# An antibody interface on the NUDIX hydrolase YfcD

An arginine projected from a helix near the C-terminus of the bacterial NUDIX hydrolase YfcD, where it met both the heavy chain (HC) and light chain (LC) of a designed antibody Fv. All structures and binding effects described here were computed, not measured.

Target: MDEIVGIVDEHNRVVGAVPRSEMRAKRLAHRSTYILVFNSQGQLYVQKRTPTKDVFPGYYDLATGGVVLAGESYERGAARELEEELGIRDVALTKLFEFYFEDEHNHVWGGVFTCVYDGELRLQEEEVESVILLTPDDTLRHAQTAPYTPDGLYVLRRYLGQVA

Starting design: VH: QVQLVQSGAEVKKPGASVKVSCKASGYTFTLAIINWVRQAPGQGLEWMGEIFLVIGITYYDEKFQGRVTMTRDTSISTAYMELSRLRSDDTAVYYCARGDIVTLDGFDYWGQGTTVTVSS VL: DIQMTQSPSFLSASVGDRVTITCRASQSVKSYLAWYQQKPEKAPKRLIYKATNLESGVPSRFSGSGSGTEFTLTISSLQPEDFATYYCQQYQNTRYTFGQGTKLEIK

The two are predicted to dock like this:
Amino acid sequence: MDEIVGIVDEHNRVVGAVPRSEMRAKRLAHRSTYILVFNSQGQLYVQKRTPTKDVFPGYYDLATGGVVLAGESYERGAARELEEELGIRDVALTKLFEFYFEDEHNHVWGGVFTCVYDGELRLQEEEVESVILLTPDDTLRHAQTAPYTPDGLYVLRRYLGQVA
Amino acid sequence: QVQLVQSGAEVKKPGASVKVSCKASGYTFTLAIINWVRQAPGQGLEWMGEIFLVIGITYYDEKFQGRVTMTRDTSISTAYMELSRLRSDDTAVYYCARGDIVTLDGFDYWGQGTTVTVSS
Amino acid sequence: DIQMTQSPSFLSASVGDRVTITCRASQSVKSYLAWYQQKPEKAPKRLIYKATNLESGVPSRFSGSGSGTEFTLTISSLQPEDFATYYCQQYQNTRYTFGQGTKLEIK
Repeated sequence: MDEIVGIVDEHNRVVGAVPRSEMRAKRLAHRSTYILVFNSQGQLYVQKRTPTKDVFPGYYDLATGGVVLAGESYERGAARELEEELGIRDVALTKLFEFYFEDEHNHVWGGVFTCVYDGELRLQEEEVESVILLTPDDTLRHAQTAPYTPDGLYVLRRYLGQVA
Repeated sequence: QVQLVQSGAEVKKPGASVKVSCKASGYTFTLAIINWVRQAPGQGLEWMGEIFLVIGITYYDEKFQGRVTMTRDTSISTAYMELSRLRSDDTAVYYCARGDIVTLDGFDYWGQGTTVTVSS
Repeated sequence: DIQMTQSPSFLSASVGDRVTITCRASQSVKSYLAWYQQKPEKAPKRLIYKATNLESGVPSRFSGSGSGTEFTLTISSLQPEDFATYYCQQYQNTRYTFGQGTKLEIK
């Protein structure tokens, strides 16, 4: 099914809704969520993206999330992605910051969240191959030898600078 | 062996712009952040901003917000810093310096510096 | 912003002396602090990273200590090539800042 996603202008104002495939084909600016999911011991849930993902297939992704749908806020999108990808429900989400990036494939306004979760996971097999638990320091060490999404790495760096 | 090689010295008039390049060589890893640091004659080091090469995210010091633009061309491993509406107090040596988003060790390699002189 | 203050700003010392340069942060930077040496008309060179780690090829007479808000660079026995300006730099957050520098001159 081709999801209907929200598209935004250069100031992150919602200006329309289009099929996801059209957003990708035309490289339309859109919103994405980035959730740093921790357990109570301070370890980050780091997922490995399936090889079938449309962006960064097979990469490690330290921030759970995805594209914000039409009519959806950052907050509702973040909660939906947690449930869809990891089976996580009923957690408090704290919004930390927004950022923008563009490259040859994407124009993205990211909304960054954190939460704490200690329960069981239910992985969406079409999107999440596996999950490992790493402290932030171990995540950065692992990223020296394994491929991580670069936007995820940026999010973690900003997070670490904010919680000093 | 990583090297950062900067473009040559520039002389500019007030009101002009300058664009300094910083080419990385011997470099095969894309997790680098290029930082721009300037040093006025007889003065200390002043951080201007950074660019994360892979996805082009920039972050500028407030002092330069609105006058500085940092860009990159990943195909030739080159970062650029452009400073507009130049003033005489922009006279300085401009350095590029490499950080790494995952190691968090500060700046391991520095370019040789580019002298920019702003005079009427 | 995290302000970095070096002390002293200027230091006159003799070959063989032990010198200490301090760097104070306005808030905790944990161990994310580097020390740089800069000689006239040269780019800065990193001496110490993560507060205490000696860069490869830097003589063992250089050492770094401290964490949080207070940091020290020590040169145990000055050599002629050590007369330079020294800078600390925090990289805890994305707004990297340098101390104002300490100029070390021959007495």

Numbering is sequential along each chain. Antibody residues carry HC or LC, and unprefixed residues, such as that arginine, Arg157, belong to the target. Each mutant was made from and compared with the incumbent, the best design so far, and only improvements were carried forward.

## The Pro150 patch and the C-terminal tail

The first mutation, HC isoleucine 55 to valine, shortened a side chain lying against Pro150 and Asp151. It was predicted to weaken binding. Valine reached only Pro150, suggesting that isoleucine's extra carbon provided useful packing.

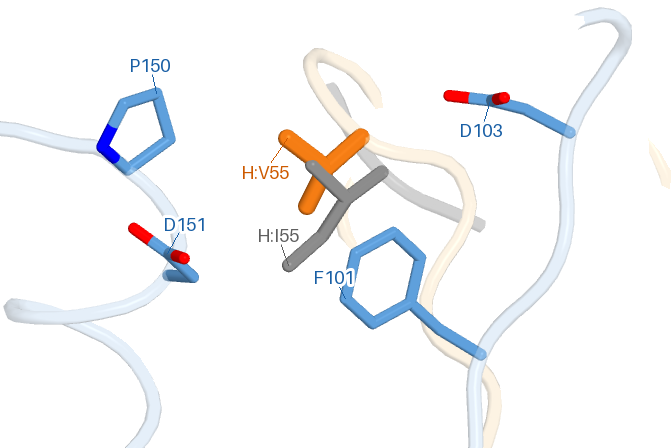
HC isoleucine 55 (gray) to valine (orange), with target residues including Pro150 and Asp151 in blue. In every panel, a dashed line is a polar contact in that particular model; some don't hold up in repeat predictions, and the text doesn't count them.

LC glutamine 92 to leucine removed an amide that hydrogen-bonded to the Leu160 backbone, in a residue that also touched Ala164. Predicted binding was essentially unchanged. Leucine kept only the Ala164 contact, so the hydrogen bond probably contributed little.

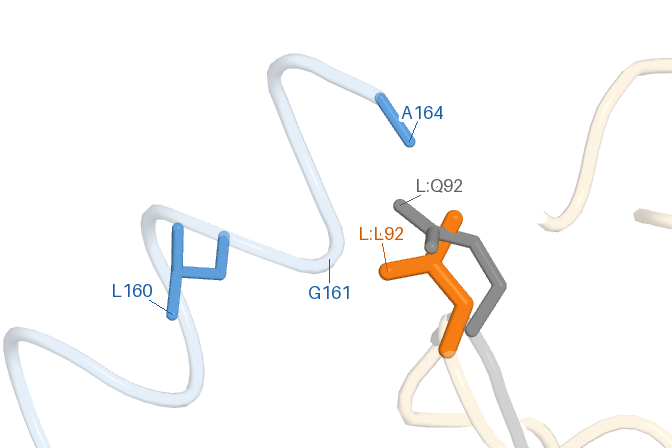
LC glutamine 92 to leucine, beside Leu160, Gly161 and Ala164.

## The helical face around Leu153

HC isoleucine 101 to tryptophan enlarged a residue nestled against Leu153, Tyr154 and Arg157. This was predicted to weaken binding greatly, and the antibody could not be placed reliably. The indole may have been too bulky for the space.

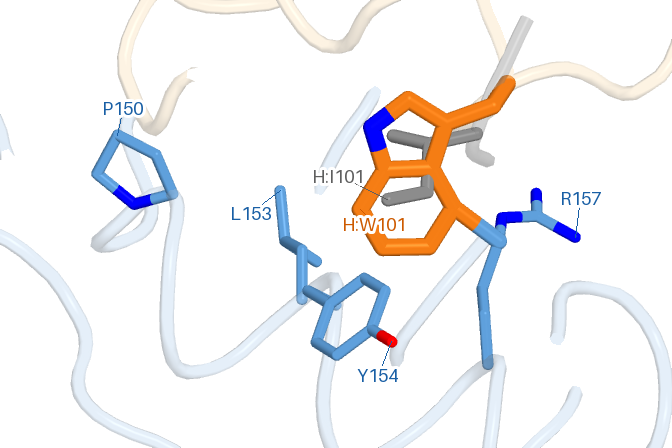
HC isoleucine 101 to tryptophan, with Leu153, Tyr154 and Arg157.

The next mutant combined HC isoleucine 33 to aspartate, HC valine 102 to tryptophan and LC asparagine 93 to threonine. The original residues touched, respectively, Arg157, both Leu140 and Leu153, and Gly161. Together the mutations were predicted to weaken binding severely. No dependable structure emerged, and no single change could be blamed.

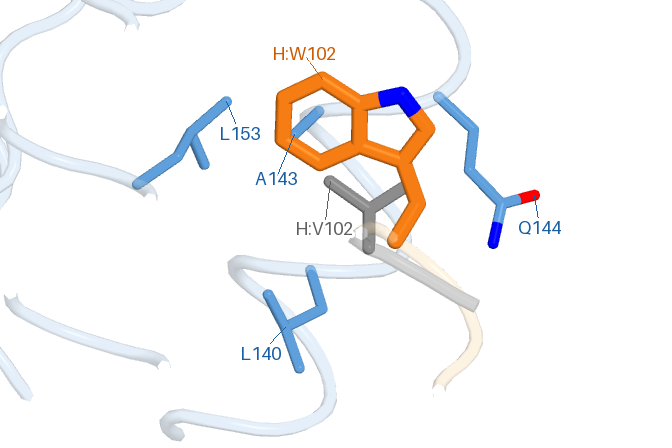
HC valine 102 to tryptophan, superimposed on the incumbent's pose near Leu140 and Leu153.

HC leucine 31 to histidine replaced a side chain that only grazed Ala143 and Leu153. The mutation was predicted to strengthen binding, and this mutant became the incumbent. Histidine additionally brushed Gln144, while HC Ile33 eased away from Arg157. A polar ring may have suited this edge better, although such light contacts explained little.

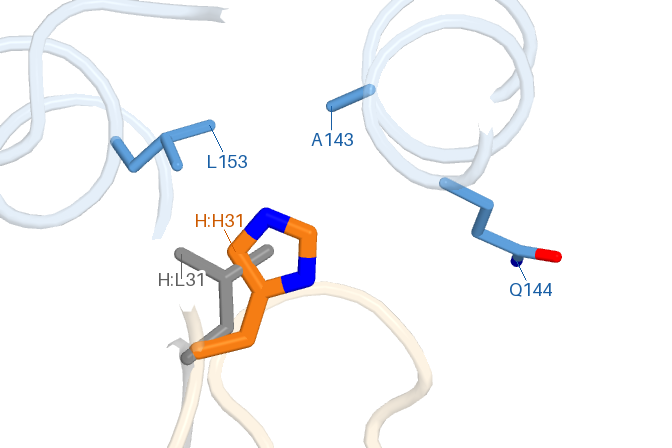
HC leucine 31 to histidine, near Ala143, Gln144 and Leu153.

## Tyr154, Arg157 and the neighbouring backbone

HC phenylalanine 52 to tyrosine added a hydroxyl to a ring resting on Pro150 and Tyr154. Predicted binding stayed about level. The ring lost Pro150, HC Glu50 lost its salt bridge to Arg157, and LC Asn93 left Gly161. Perhaps in compensation, HC Ile55 gained contacts with Phe101 and Tyr154 and a backbone hydrogen bond with Glu102.

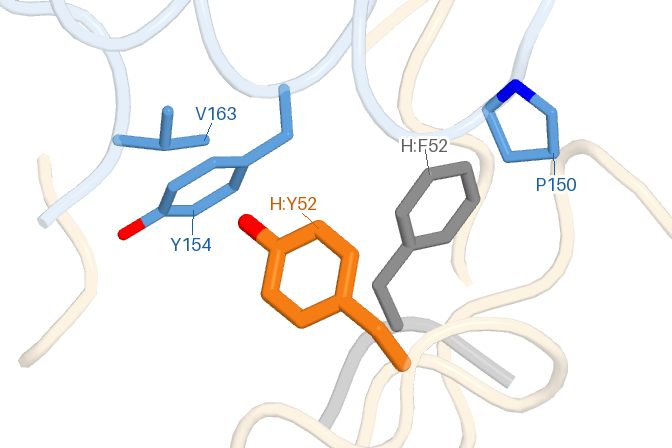
HC phenylalanine 52 to tyrosine, with Pro150 and Tyr154.

LC lysine 30 to arginine preserved the charge of a residue that skimmed Ala164. It made no appreciable difference to predicted binding. Arginine skimmed Leu160 instead, apparently remaining too peripheral to matter.

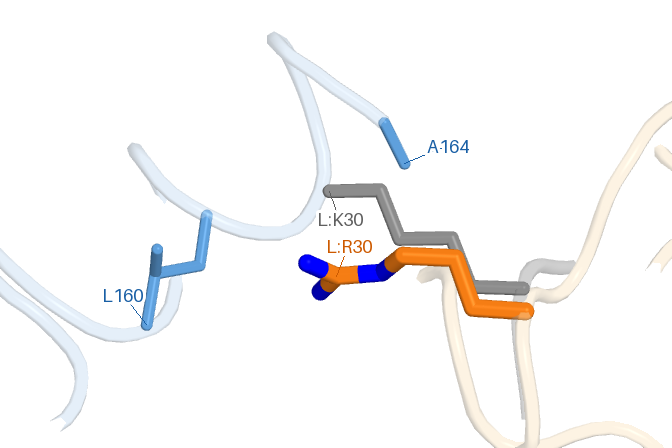
LC lysine 30 to arginine, near Leu160 and Ala164.

HC isoleucine 33 to tryptophan was then joined by HC valine 102 to tyrosine and LC tyrosine 96 to leucine. The isoleucine grazed Arg157, the valine lay against Leu140, Ala143, Gln144 and Leu153, and the LC tyrosine hydrogen-bonded to Arg157. Binding was predicted to weaken sharply, and the resulting pose was uncertain. Crowding by the larger rings was a plausible but unisolated cause.

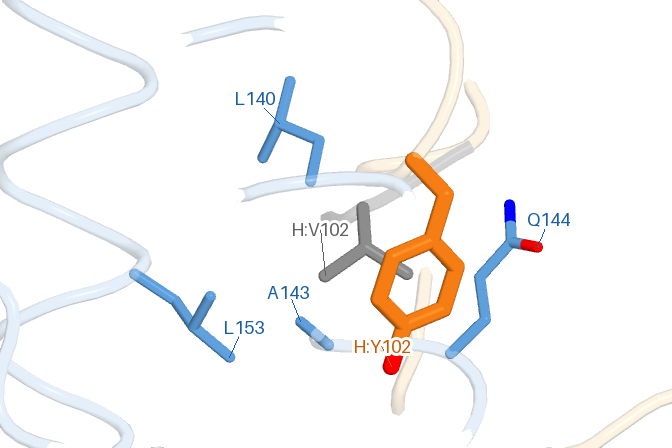
HC valine 102 to tyrosine, among Leu140, Ala143, Gln144 and Leu153.

Another mutant carried HC isoleucine 55 to arginine, LC glutamine 92 to methionine and LC threonine 94 to alanine. The isoleucine contacted Pro150 and Asp151, the glutamine now only Ala164, and the threonine Arg157 and Arg158. This set was predicted to weaken binding greatly and gave no trustworthy pose. Lost isoleucine and threonine packing may have contributed.

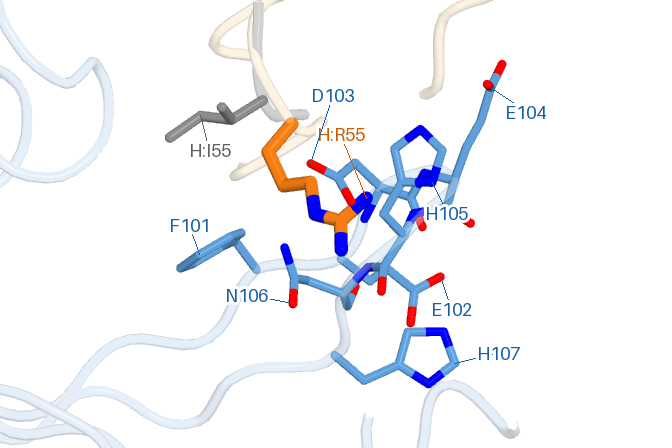
HC isoleucine 55 to arginine, superimposed on the incumbent's pose beside Phe101, Glu102, Asp103 and Glu104.

HC glutamate 50 to aspartate, LC lysine 30 to arginine and LC glutamine 92 to lysine came next. The glutamate formed a salt bridge with Arg157, while the old LC residues met Ala164, the lysine only faintly. The combination was predicted to strengthen binding, and all three mutations entered the incumbent.

HC Asp50 made no steady contact, and LC Arg30 remained marginal. LC Lys92, however, lay against Gly161 and hydrogen-bonded to the backbones of Gly161 and Val163. Arg157 now bonded to the backbone of LC Tyr91, Lys92 and Asn93, and met HC Leu104. Lysine plausibly suited the exposed carbonyls at the helix end, while the shorter acid may have released Arg157 toward the LC. Neither mutation was tested alone.

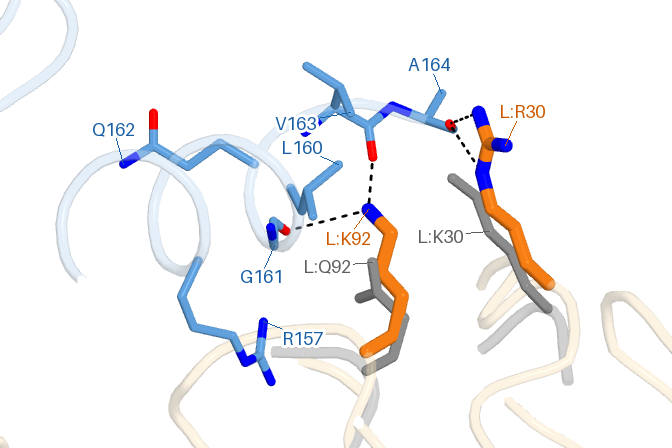
LC glutamine 92 to lysine and LC lysine 30 to arginine, with Arg157, Gly161, Val163 and Ala164.

## The rim near Ala143 and Gln144

HC histidine 31 to tyrosine accompanied HC valine 54 to tyrosine and LC tyrosine 96 to glutamine. The histidine brushed Ala143, Gln144 and Leu153, the valine rested on Pro150, and the LC tyrosine now only grazed Arg157. A large weakening of binding was predicted. HC Tyr31 settled on Leu153, HC Tyr54 kept Pro150, and LC Gln96 had no lasting contact. Although LC Lys92 gained Ala164, LC Asn93 and LC Thr94 lost their packing against Gly161 and Arg157, respectively, suggesting a disturbed loop.

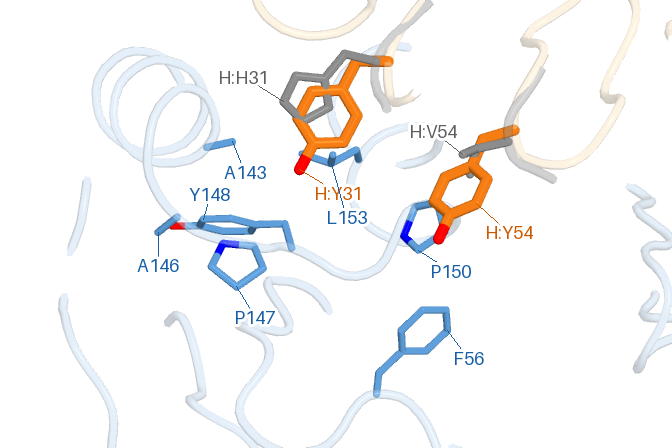
HC histidine 31 and HC valine 54, each to tyrosine, with Ala143, Pro150 and Leu153.

HC histidine 31 to methionine put a flexible, nonpolar chain at the same lightly touched rim. This was predicted to weaken binding. Methionine leaned on Leu153, and HC Thr103 parted from Gln144, a loss that may have outweighed the closer packing.

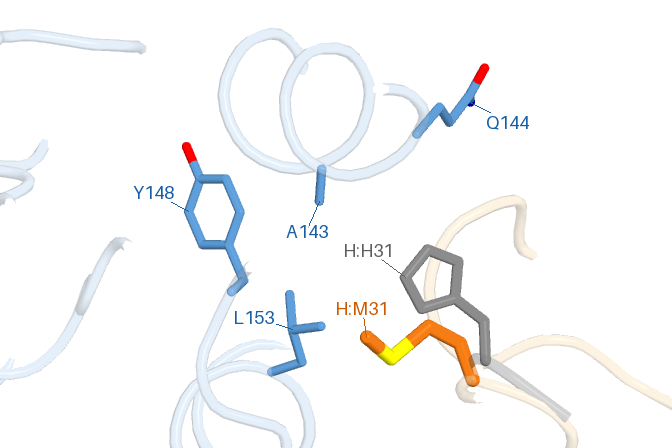
HC histidine 31 to methionine, near Ala143, Gln144 and Leu153.

HC histidine 31 to tyrosine, made alone at that rim, was also predicted to weaken binding, though less than in combination. Tyrosine likewise pressed against Leu153. Histidine's light reach toward Gln144 therefore seemed more useful than firmer hydrophobic contact.

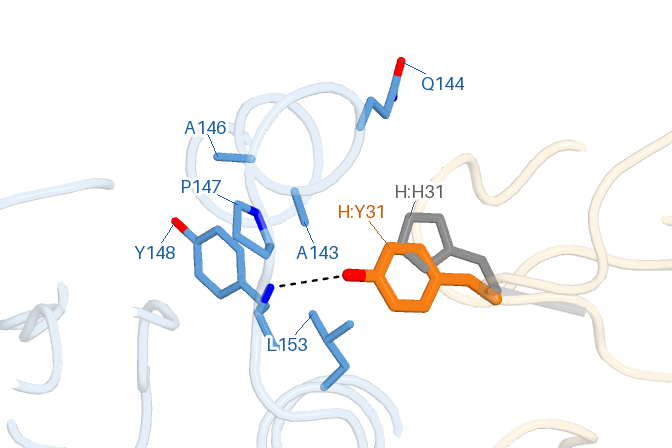
HC histidine 31 to tyrosine, with Ala143, Gln144, Tyr148 and Leu153.

## The Arg157 helix and the adjoining strand

LC tyrosine 96 to tryptophan enlarged a ring at the fringe of Arg157. Predicted binding hardly moved. Tryptophan stayed equally marginal, probably adding little, and HC Leu104 lost Leu140 at no evident cost.

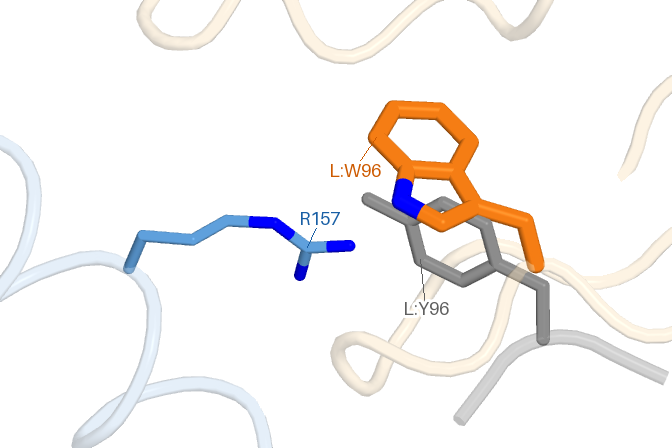
LC tyrosine 96 to tryptophan, beside Arg157.

HC valine 54 to asparagine made a residue resting on Pro150 polar. The predicted effect on binding was negligible. Asparagine kept the contact, which apparently did not require a hydrophobic side chain.

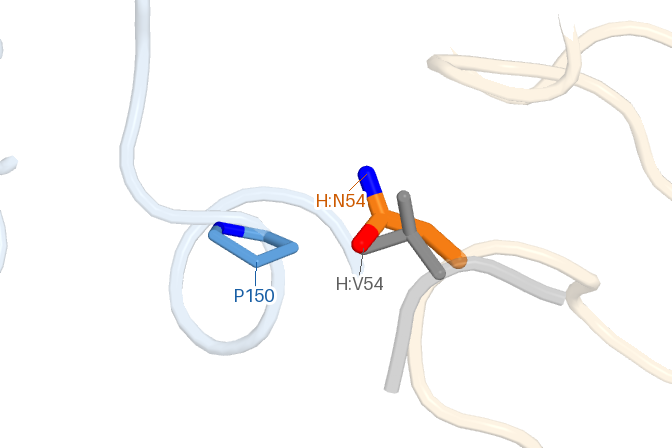
HC valine 54 to asparagine, beside Pro150.

HC isoleucine 57 to valine was combined with HC tyrosine 59 to asparagine and LC lysine 92 to arginine. The isoleucine touched Phe99, Phe101 and Tyr154, the tyrosine had no steady partner, and the lysine engaged Arg157, Gly161 and Val163. These mutations were predicted to weaken binding greatly. HC Val57 lost Phe99, HC Asn59 grazed Tyr154, LC Arg92 lost Gly161, and LC Thr94 slipped off Arg157. Losses at both the aromatic cluster and the helix end could have been responsible.

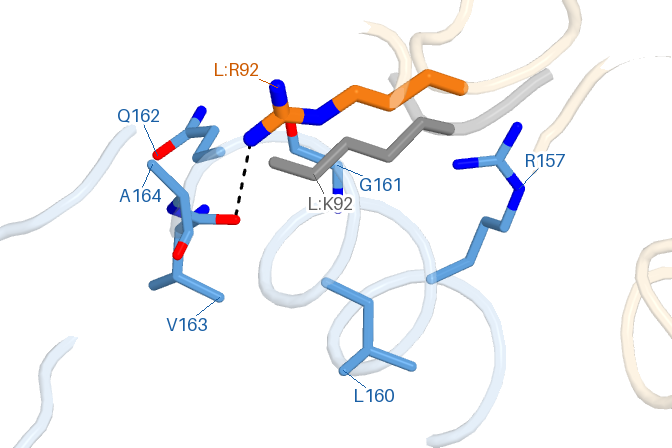
LC lysine 92 to arginine, with Arg157, Gly161 and Val163.

## The whole interface

The best design carried HC leucine 31 to histidine, HC glutamate 50 to aspartate, LC lysine 30 to arginine and LC glutamine 92 to lysine. Its interface was confidently modelled, and it was predicted to bind far more strongly than the starting design.

Final design: VH: QVQLVQSGAEVKKPGASVKVSCKASGYTFTHAIINWVRQAPGQGLEWMGDIFLVIGITYYDEKFQGRVTMTRDTSISTAYMELSRLRSDDTAVYYCARGDIVTLDGFDYWGQGTTVTVSS VL: DIQMTQSPSFLSASVGDRVTITCRASQSVRSYLAWYQQKPEKAPKRLIYKATNLESGVPSRFSGSGSGTEFTLTISSLQPEDFATYYCQQYKNTRYTFGQGTKLEIK

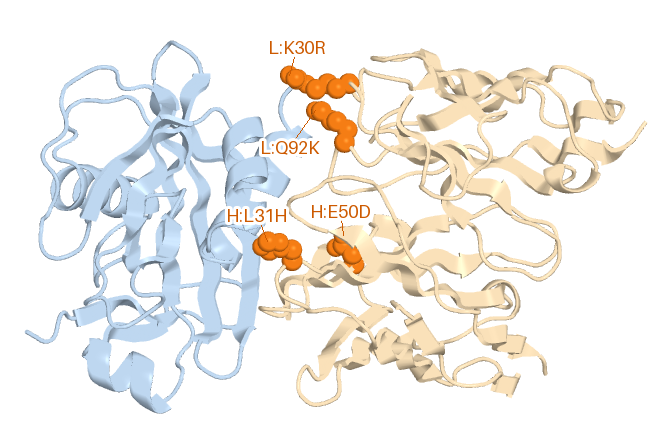
The final complex, with the target pale blue, the antibody pale orange and the mutated side chains as orange spheres.

The predictions favored branched aliphatic side chains at the core: HC Ile55 on Pro150 and Asp151, HC Ile57 on the aromatic cluster, and HC Ile101 and HC Val102 around Leu153. At the rim they preferred HC His31 to leucine, methionine or tyrosine. They also favored a combination in which LC backbone held Arg157 and LC Lys92 met the helix end, with no salt bridge from HC position 50.

HC positions 52 and 54 and LC positions 30 and 96 tolerated the single mutations tried. The predictions argued against shortening HC Ile55 or placing tryptophan at HC position 101 and, less certainly because the mutations came in groups, against large rings at HC position 102 or trimming HC Ile57.